Q: The site on ModE, a DNA-binding transcriptional regulator from Desulfovibrionaceae, mixes hydrophobic and charged side chains with glycines that leave the backbone exposed. How can a 74-residue minibinder cover the greasy parts while satisfying the polar ones?

Target: MLDARSTKNVCGKNNPTMRMHLWFETEGGVLFGLGRLQLLMSVEEHGSLKAAAEALGMSYRGAWGKIKTTEEALGRKLIERASNRRAGYHLTAFGKSIAQCYDKWYREVEAFALSKSHEFLPFPLDQYK

Starting binder: MTREIYDLLVKLREKLRAGDLAGGREIAKFAMHQVHEGQAPEEEIRKMDAIANPDLTREQLLALVKRVIRESGF

A model of the two together, with the target as the first chain:
């Protein structure tokens, strides 16, 4: 019988961890997932798509392409050119909103799944980071 | 391993060598997201999951990234 309780010490974790990877797809592939979320959050943090791409180690063209695929599928812009044209692209209000909505949705779904695991499964789970 | 992921790992290594552990972890997390969503071969998913482990010290992470880069054949 698995130990229903474990302690995490300085060196590591004792309980198994629950892992989830959720993303949305259309007929054309990935619409939105944790990768898109991370990219949008990086744009918000760094103030431009170019700086975001550099921080994440990806090409500008690749980052731009991923965002445009999502925009096309949703019919709404996620990035727009700043009023200062040298600043490049930043998040639209919709881009900020969808990132916040997805992040909150994901966190709530993950918390619910973890809660239900305690209800149905005979062993403890920790949240995967 | 794709060229895109290889380039992420190279940048990750540079961040770690410069002492930027937080920046390195951000790239590691991004690489993990990319291989999952891209449905990469299971071996590559396991490697990126290991690299994205938040419990690794900087030295452990750097050693692991170096090994994965070396094994990539690029």
């Amino acid at each position: 019988m698995l130990d229903a309780r474990s302690t995490k010490n300085v060196c590591g974790k004792n309980n198994p961890t629950m892992r989830m990877h959720l993303w949305f797809e259309t007929e054309g592939g990935v619409l939105f997932g944790l990768g898109r979320l991370q990219l949008l959050m990086s744009v918000e943090e760094h103030g431009s798509l170019k700086a975001a791409a550099e921080a994440l180690g990806m090409s500008y063209r690749g980052a731009w392409g991923k965002i445009k695929t999502t925009e096309e599928a949703l019919g709404r812009k996620l990035i727009e050119r700043a009023s200062n044209r040298r600043a490049g692209y930043h998040l639209t209000a919709f881009g900020k909103s969808i990132a916040q909505c997805y992040d909150k949705w994901y966190r709530e779904v993950e918390a619910f799944a973890l809660s239900k695991s305690h209800e149905f499964l005979p062993f403890p789970l920790d949240q995967y980071k | 391993m794709t060229r895109e992921i290889y380039d992420l790992l190279v940048k990750l290594r540079e961040k770690l060598r410069a002492g930027d552990l937080a920046g390195g972890r951000e790239i590691a997390k991004f690489a993990m997201h990319q291989v999952h969503e891209g449905q990469a071969p299971e071996e590559e998913i396991r490697k990126m999951d290991a690299i994205a482990n938040p419990d690794l010290t900087r030295e452990q992470l750097l050693a692991l990234v170096k090994r994965v880069i070396r094994e990539s054949g690029f």

A: We can compare replacements in the binder one at a time, each against the parent, the best design so far. Every structure and every effect on binding here is a computed prediction rather than a measurement.

Q: How would H36→D change the binder's engagement with the target?

A: It is predicted to weaken engagement greatly. H36, in the binder's second helix, rests against target H21, and with aspartate there is no reliable placement for the binder. A short, charged side chain is probably a poor substitute for the ring.

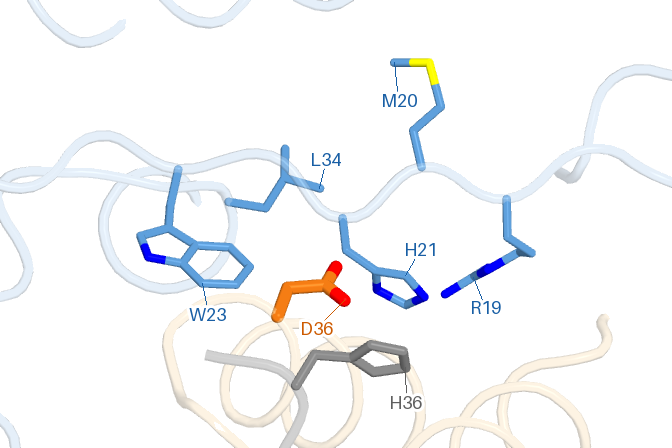
H36→D near target R19, H21 and W23, with the old side chain in gray, the new one in orange and target residues in blue. Throughout, dashed lines are the polar contacts of just the one model drawn; the description keeps to bonds found in a majority of the models.

Q: Does E37→D make it bind better?

A: No, predicted binding is worse. E37, also in the second helix, lies against target W23 and hydrogen-bonds to the backbone of target L34 and G35, where a helix begins. Aspartate instead bonds to the backbone of target G33 and R36 and forms a salt bridge with that arginine. The binder shifts, losing contacts with target L56 and M58, which suggests that glutamate's extra carbon matters.

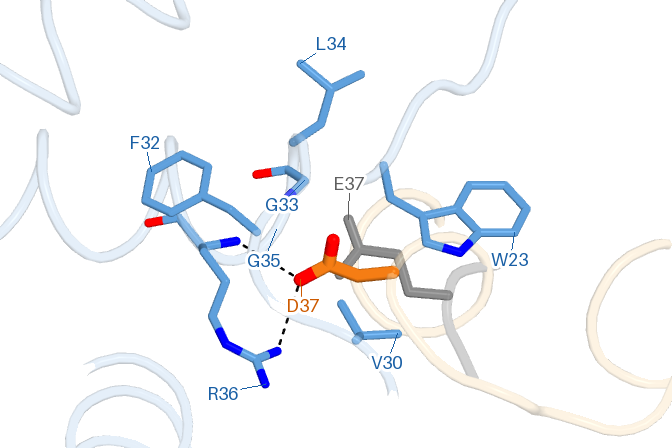
E37→D beside target W23 and the stretch from G33 to R36.

Q: Does F30→D help or hurt?

A: It hurts badly in the prediction. F30 reaches from the second helix to nestle among target G35, Q38, L56 and M58. The variant has no dependable bound structure, plausibly because it puts a charge on a largely nonpolar patch.

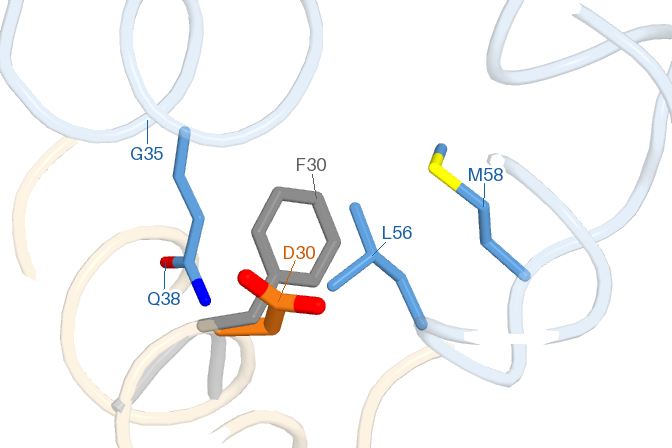
F30→D laid onto the parent's pose, with target G35, Q38, L56 and M58.

Q: Give a verdict on E37→F: tighter, looser or the same?

A: Much looser, as modelled, with no convincing way to dock. A phenyl ring cannot accept the hydrogen bonds that glutamate takes from the target backbone, which is the likely cost.

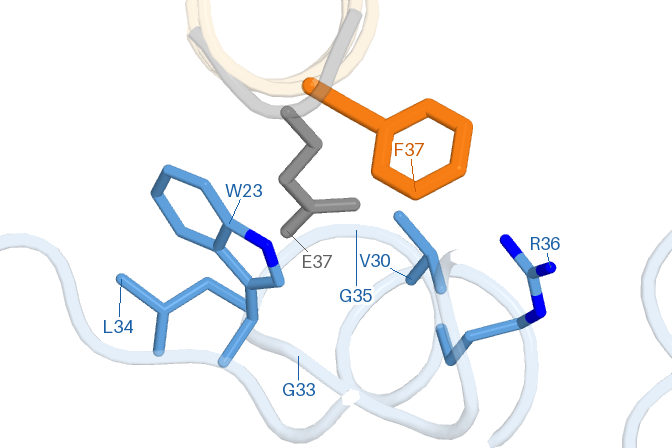
E37→F laid onto the parent's pose, near target W23, L34 and G35.

Q: What would E26→L do to engagement?

A: Predicted engagement is about unchanged, so the parent stays. This second-helix position loses its side-chain hydrogen bond to target Q38 and its packing against target Q38 and L56. Its backbone still bonds to Q38, so the glutamate side chain appears dispensable.

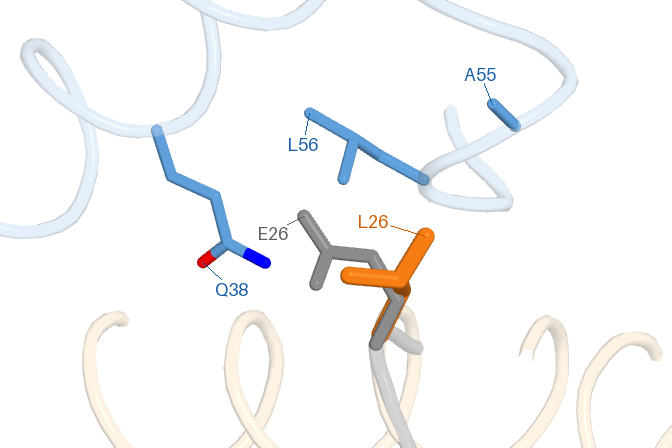
E26→L beside target Q38, A55 and L56.

Q: Does F30→M improve binding?

A: No, it is expected to bind far worse, and no trustworthy complex emerges. Methionine is hydrophobic but slender and flexible. Taken with the aspartate variant, this suggests that the patch around target L56 and M58 needs the broad, rigid shape of the ring.

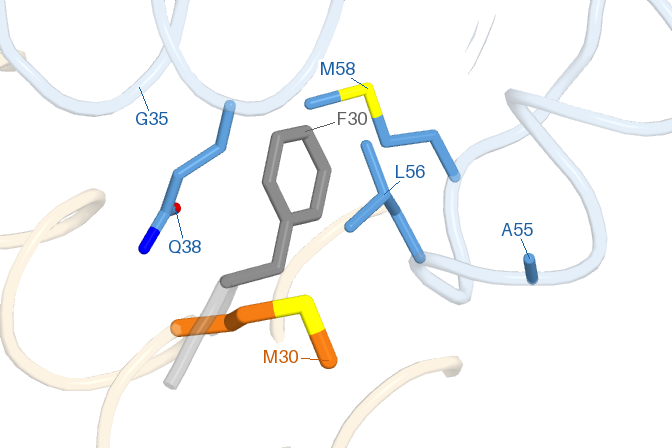
F30→M among target G35, Q38, L56 and M58.

Q: Is E37→L a help or a hindrance?

A: A severe hindrance, by prediction. The binder's position becomes uncertain. Leucine could in principle lean on target W23, but like phenylalanine it offers the backbone of target L34 and G35 no hydrogen-bond partner.

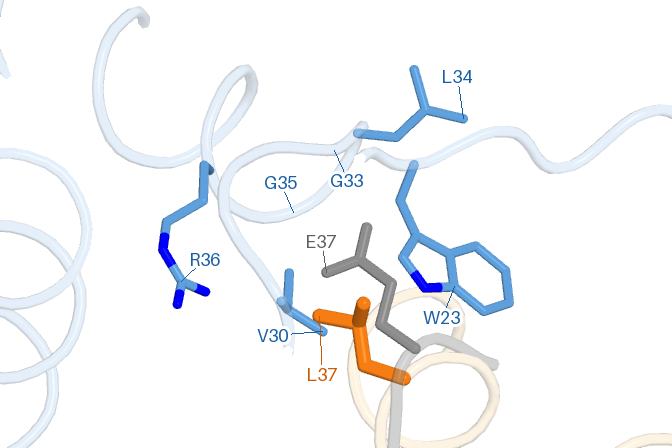
E37→L laid onto the parent's pose, near target W23, L34 and G35.

Q: Tighter, looser or the same with H33→N?

A: Tighter in the prediction, and this variant becomes the parent. H33, in the second helix, touches target L34 and G35 and hydrogen-bonds to target Q38. Asparagine keeps the L34 contact and the hydrogen bond, while binder Q39 now meets target W23. The smaller polar group may let its neighbours settle better.

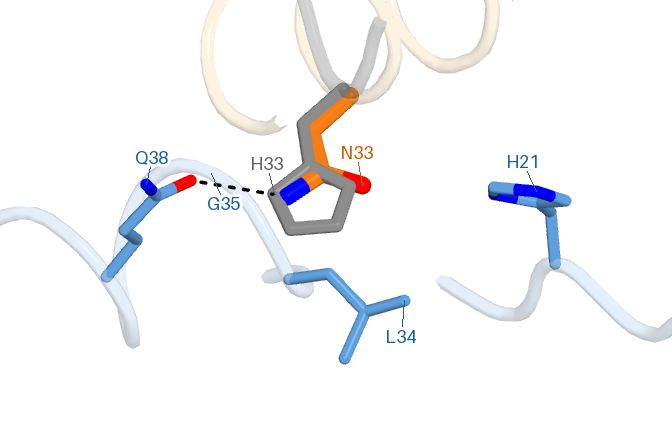
H33→N beside target L34, G35 and Q38.

Q: On this new parent, how would E26→L alter engagement?

A: Again it leaves modelled engagement about the same, and it is not kept. Leucine removes a negative charge near target E45 but loses the contact with target L56, and these effects may offset each other. The backbone hydrogen bond to target Q38 persists.

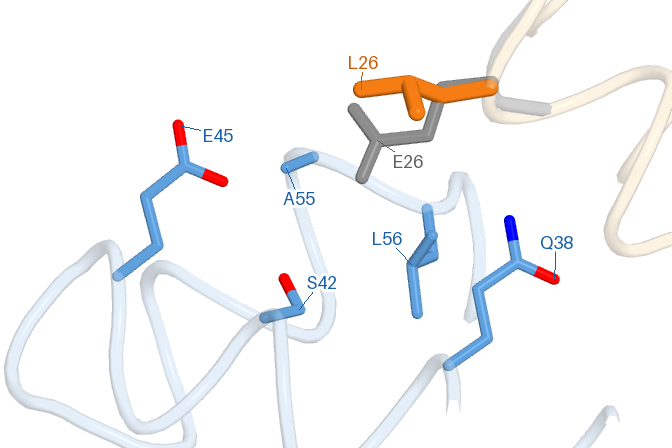
E26→L with target Q38, E45 and L56.

Q: With binder N33 in place, does E37→F bind better?

A: No, predicted binding is again far worse, with no settled arrangement. Glutamate in this parent fits against target W23 and G33 and holds the same backbone hydrogen bonds, which seem just as necessary as before.

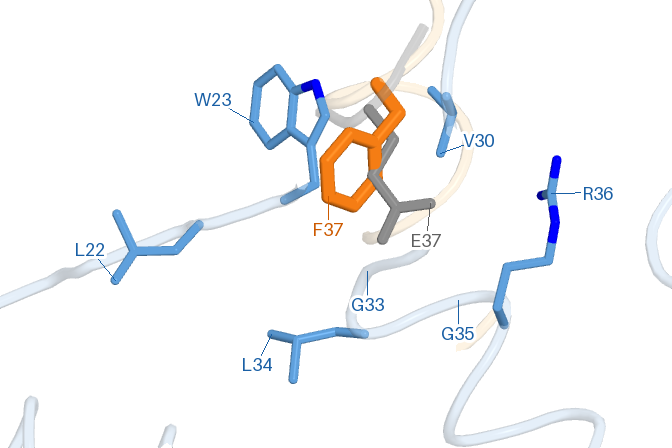
E37→F laid onto the parent's pose, with target W23, G33, L34 and G35.

Q: Does K29→E help or hurt?

A: It is predicted to hurt greatly. K29, in the second helix, only grazes target Q38, yet reversing its charge leaves the binder without a credible placement. That faint contact does not explain so large an effect.

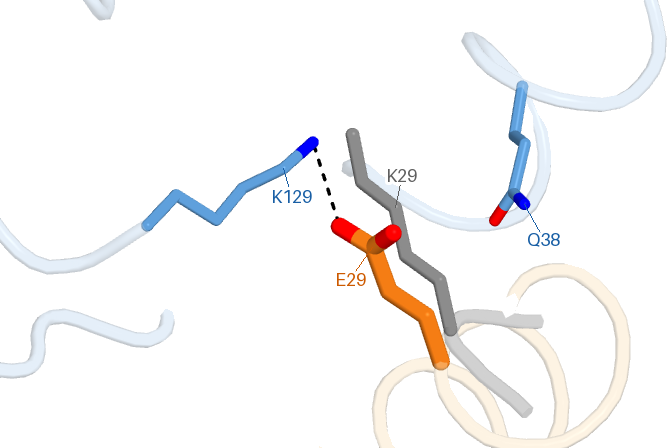
K29→E near target Q38 and K129.

Q: What is the verdict on I27→L?

A: Looser, as computed. Both isomers touch target L56 from the second helix. New contacts form with target E54 and Y128, but binder L8 leaves target G57 and M58, and binder Q39 leaves target W23. Moving the side chain's branch point may disturb how the helices sit.

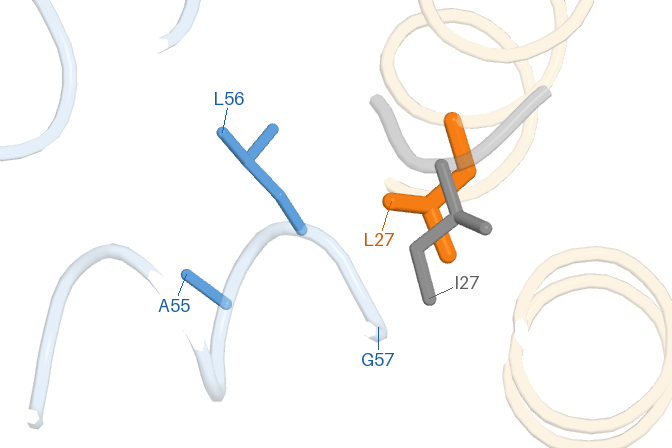
I27→L beside target A55, L56 and G57.

Q: How would L8→K affect engagement?

A: It makes little predicted difference, and the parent stays. L8, in the first helix, covers target G57 and M58, whereas lysine touches only G57. Its long carbon chain may be an adequate stand-in.

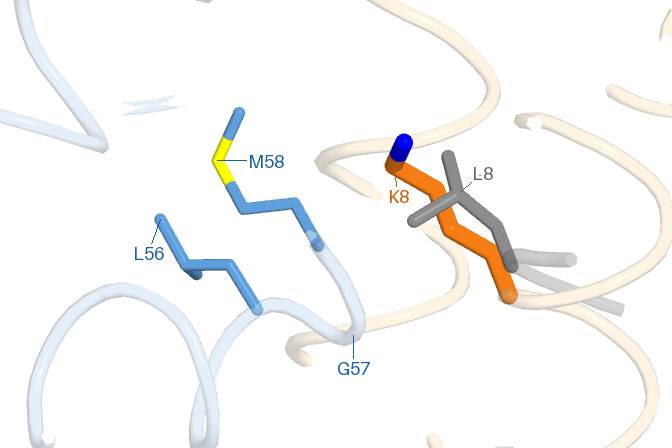
L8→K near target G57 and M58.

Q: Does K15→R make it bind better?

A: Yes, predicted binding goes up, and the replacement joins H33→N in the parent. K15, in the first helix, has no lasting contact with the target. Arginine forms a salt bridge with target E54 and hydrogen-bonds to its backbone, probably because the broad guanidinium group can serve several acceptors. Binder K29 also settles against target Q38.

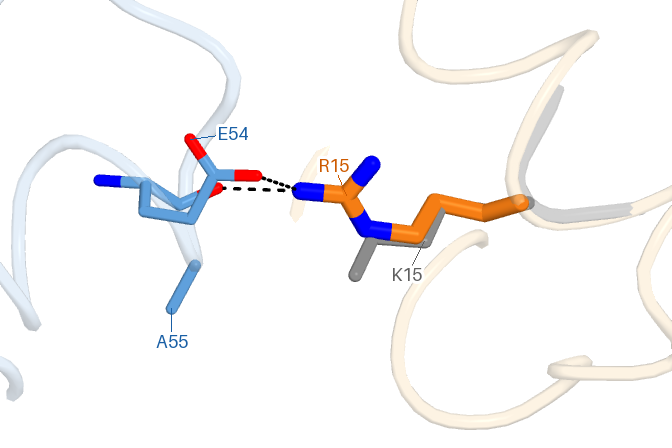
K15→R beside target E54 and A55.

Q: Would E37→Y help or hurt?

A: It hurts predicted binding heavily. Tyrosine merely brushes target H21 and W23, and the hydrogen bonds to target L34 and G35 are gone. Binder H36 moves from target H21 to target W23 and V30. Even with a hydroxyl, a bulky ring apparently cannot do the carboxylate's job.

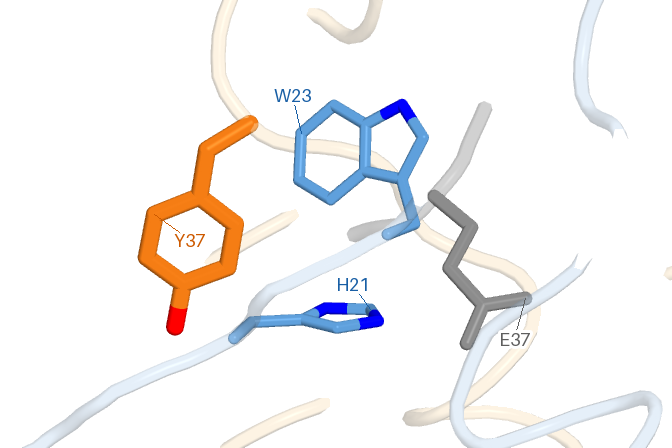
E37→Y near target H21 and W23, with the parent laid onto the variant's pose.

Q: And R15→M: tighter, looser or the same?

A: Far looser, by prediction. Methionine loses both links to target E54 and finds no stable contact of its own. It has length without charge, and the earlier lysine has charge without a steady contact, so arginine's combination of charge and hydrogen-bond geometry seems to be what counts.

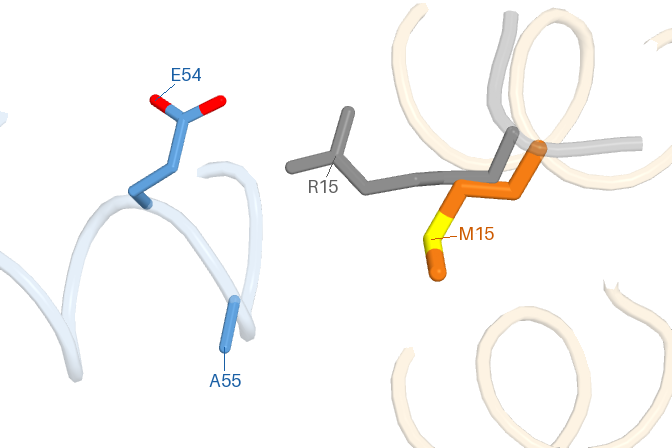
R15→M beside target E54 and A55.

Q: How would Q34→E change engagement?

A: It strengthens predicted engagement and is carried forward. Q34, in the second helix, hydrogen-bonds to target K66, and glutamate turns that link into a salt bridge. The gain probably comes from adding a complementary charge with almost no change in shape.

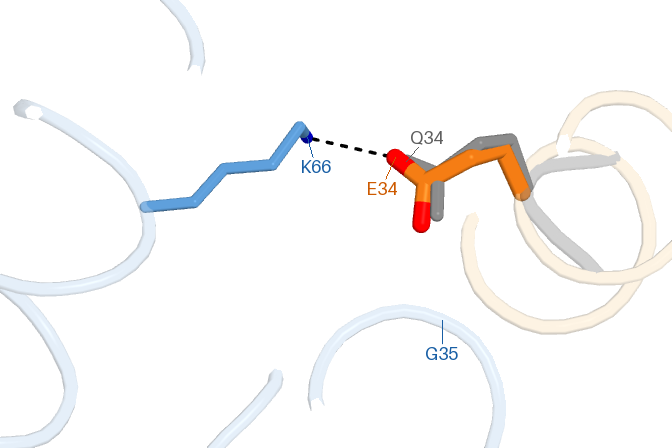
Q34→E with target G35 and K66.

Q: Which design comes out best overall?

A: The one carrying K15→R + H33→N + Q34→E. Its interface is modelled with confidence, and it is predicted to bind far better than the starting binder. In this complex, binder R15 keeps its hydrogen bond to the backbone of target E54, though their salt bridge is no longer evident.

Final binder: MTREIYDLLVKLRERLRAGDLAGGREIAKFAMNEVHEGQAPEEEIRKMDAIANPDLTREQLLALVKRVIRESGF

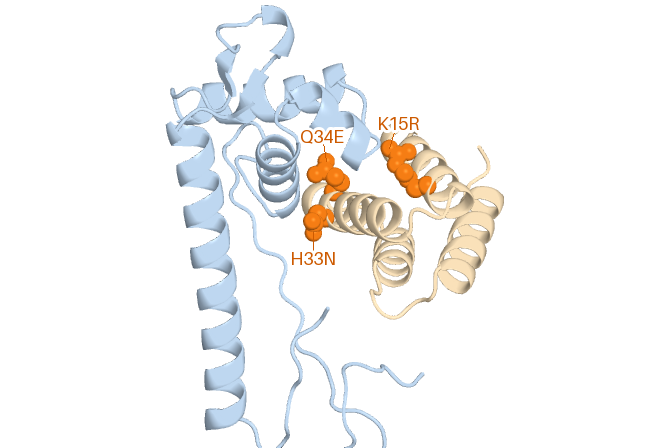
The whole final complex, with the target in pale blue, the binder in pale orange and the side chains of K15→R + H33→N + Q34→E as orange spheres.

Q: So what does this target want from a binder?

A: The predictions favor an interface built on the binder's second helix. Phenylalanine at 30 covers the patch formed by target G35, Q38, L56 and M58. Glutamate at 37 has the reach and the acceptor atoms to meet the backbone of target L34 and G35, and histidine at 36 sets a ring against target H21.

Around that core, they favor closely matched polar groups: asparagine at 33 for target Q38, glutamate at 34 for target K66, and arginine at 15 for target E54. Binder positions 8 and 26 look more forgiving, although the evidence covers only lysine and leucine, respectively.

They disfavor a shorter, hydrophobic or aromatic side chain at binder position 37, and the loss of the ring at 30. They also argue against aspartate at 36, glutamate at 29, methionine at 15 and even the seemingly mild exchange of isoleucine for leucine at 27.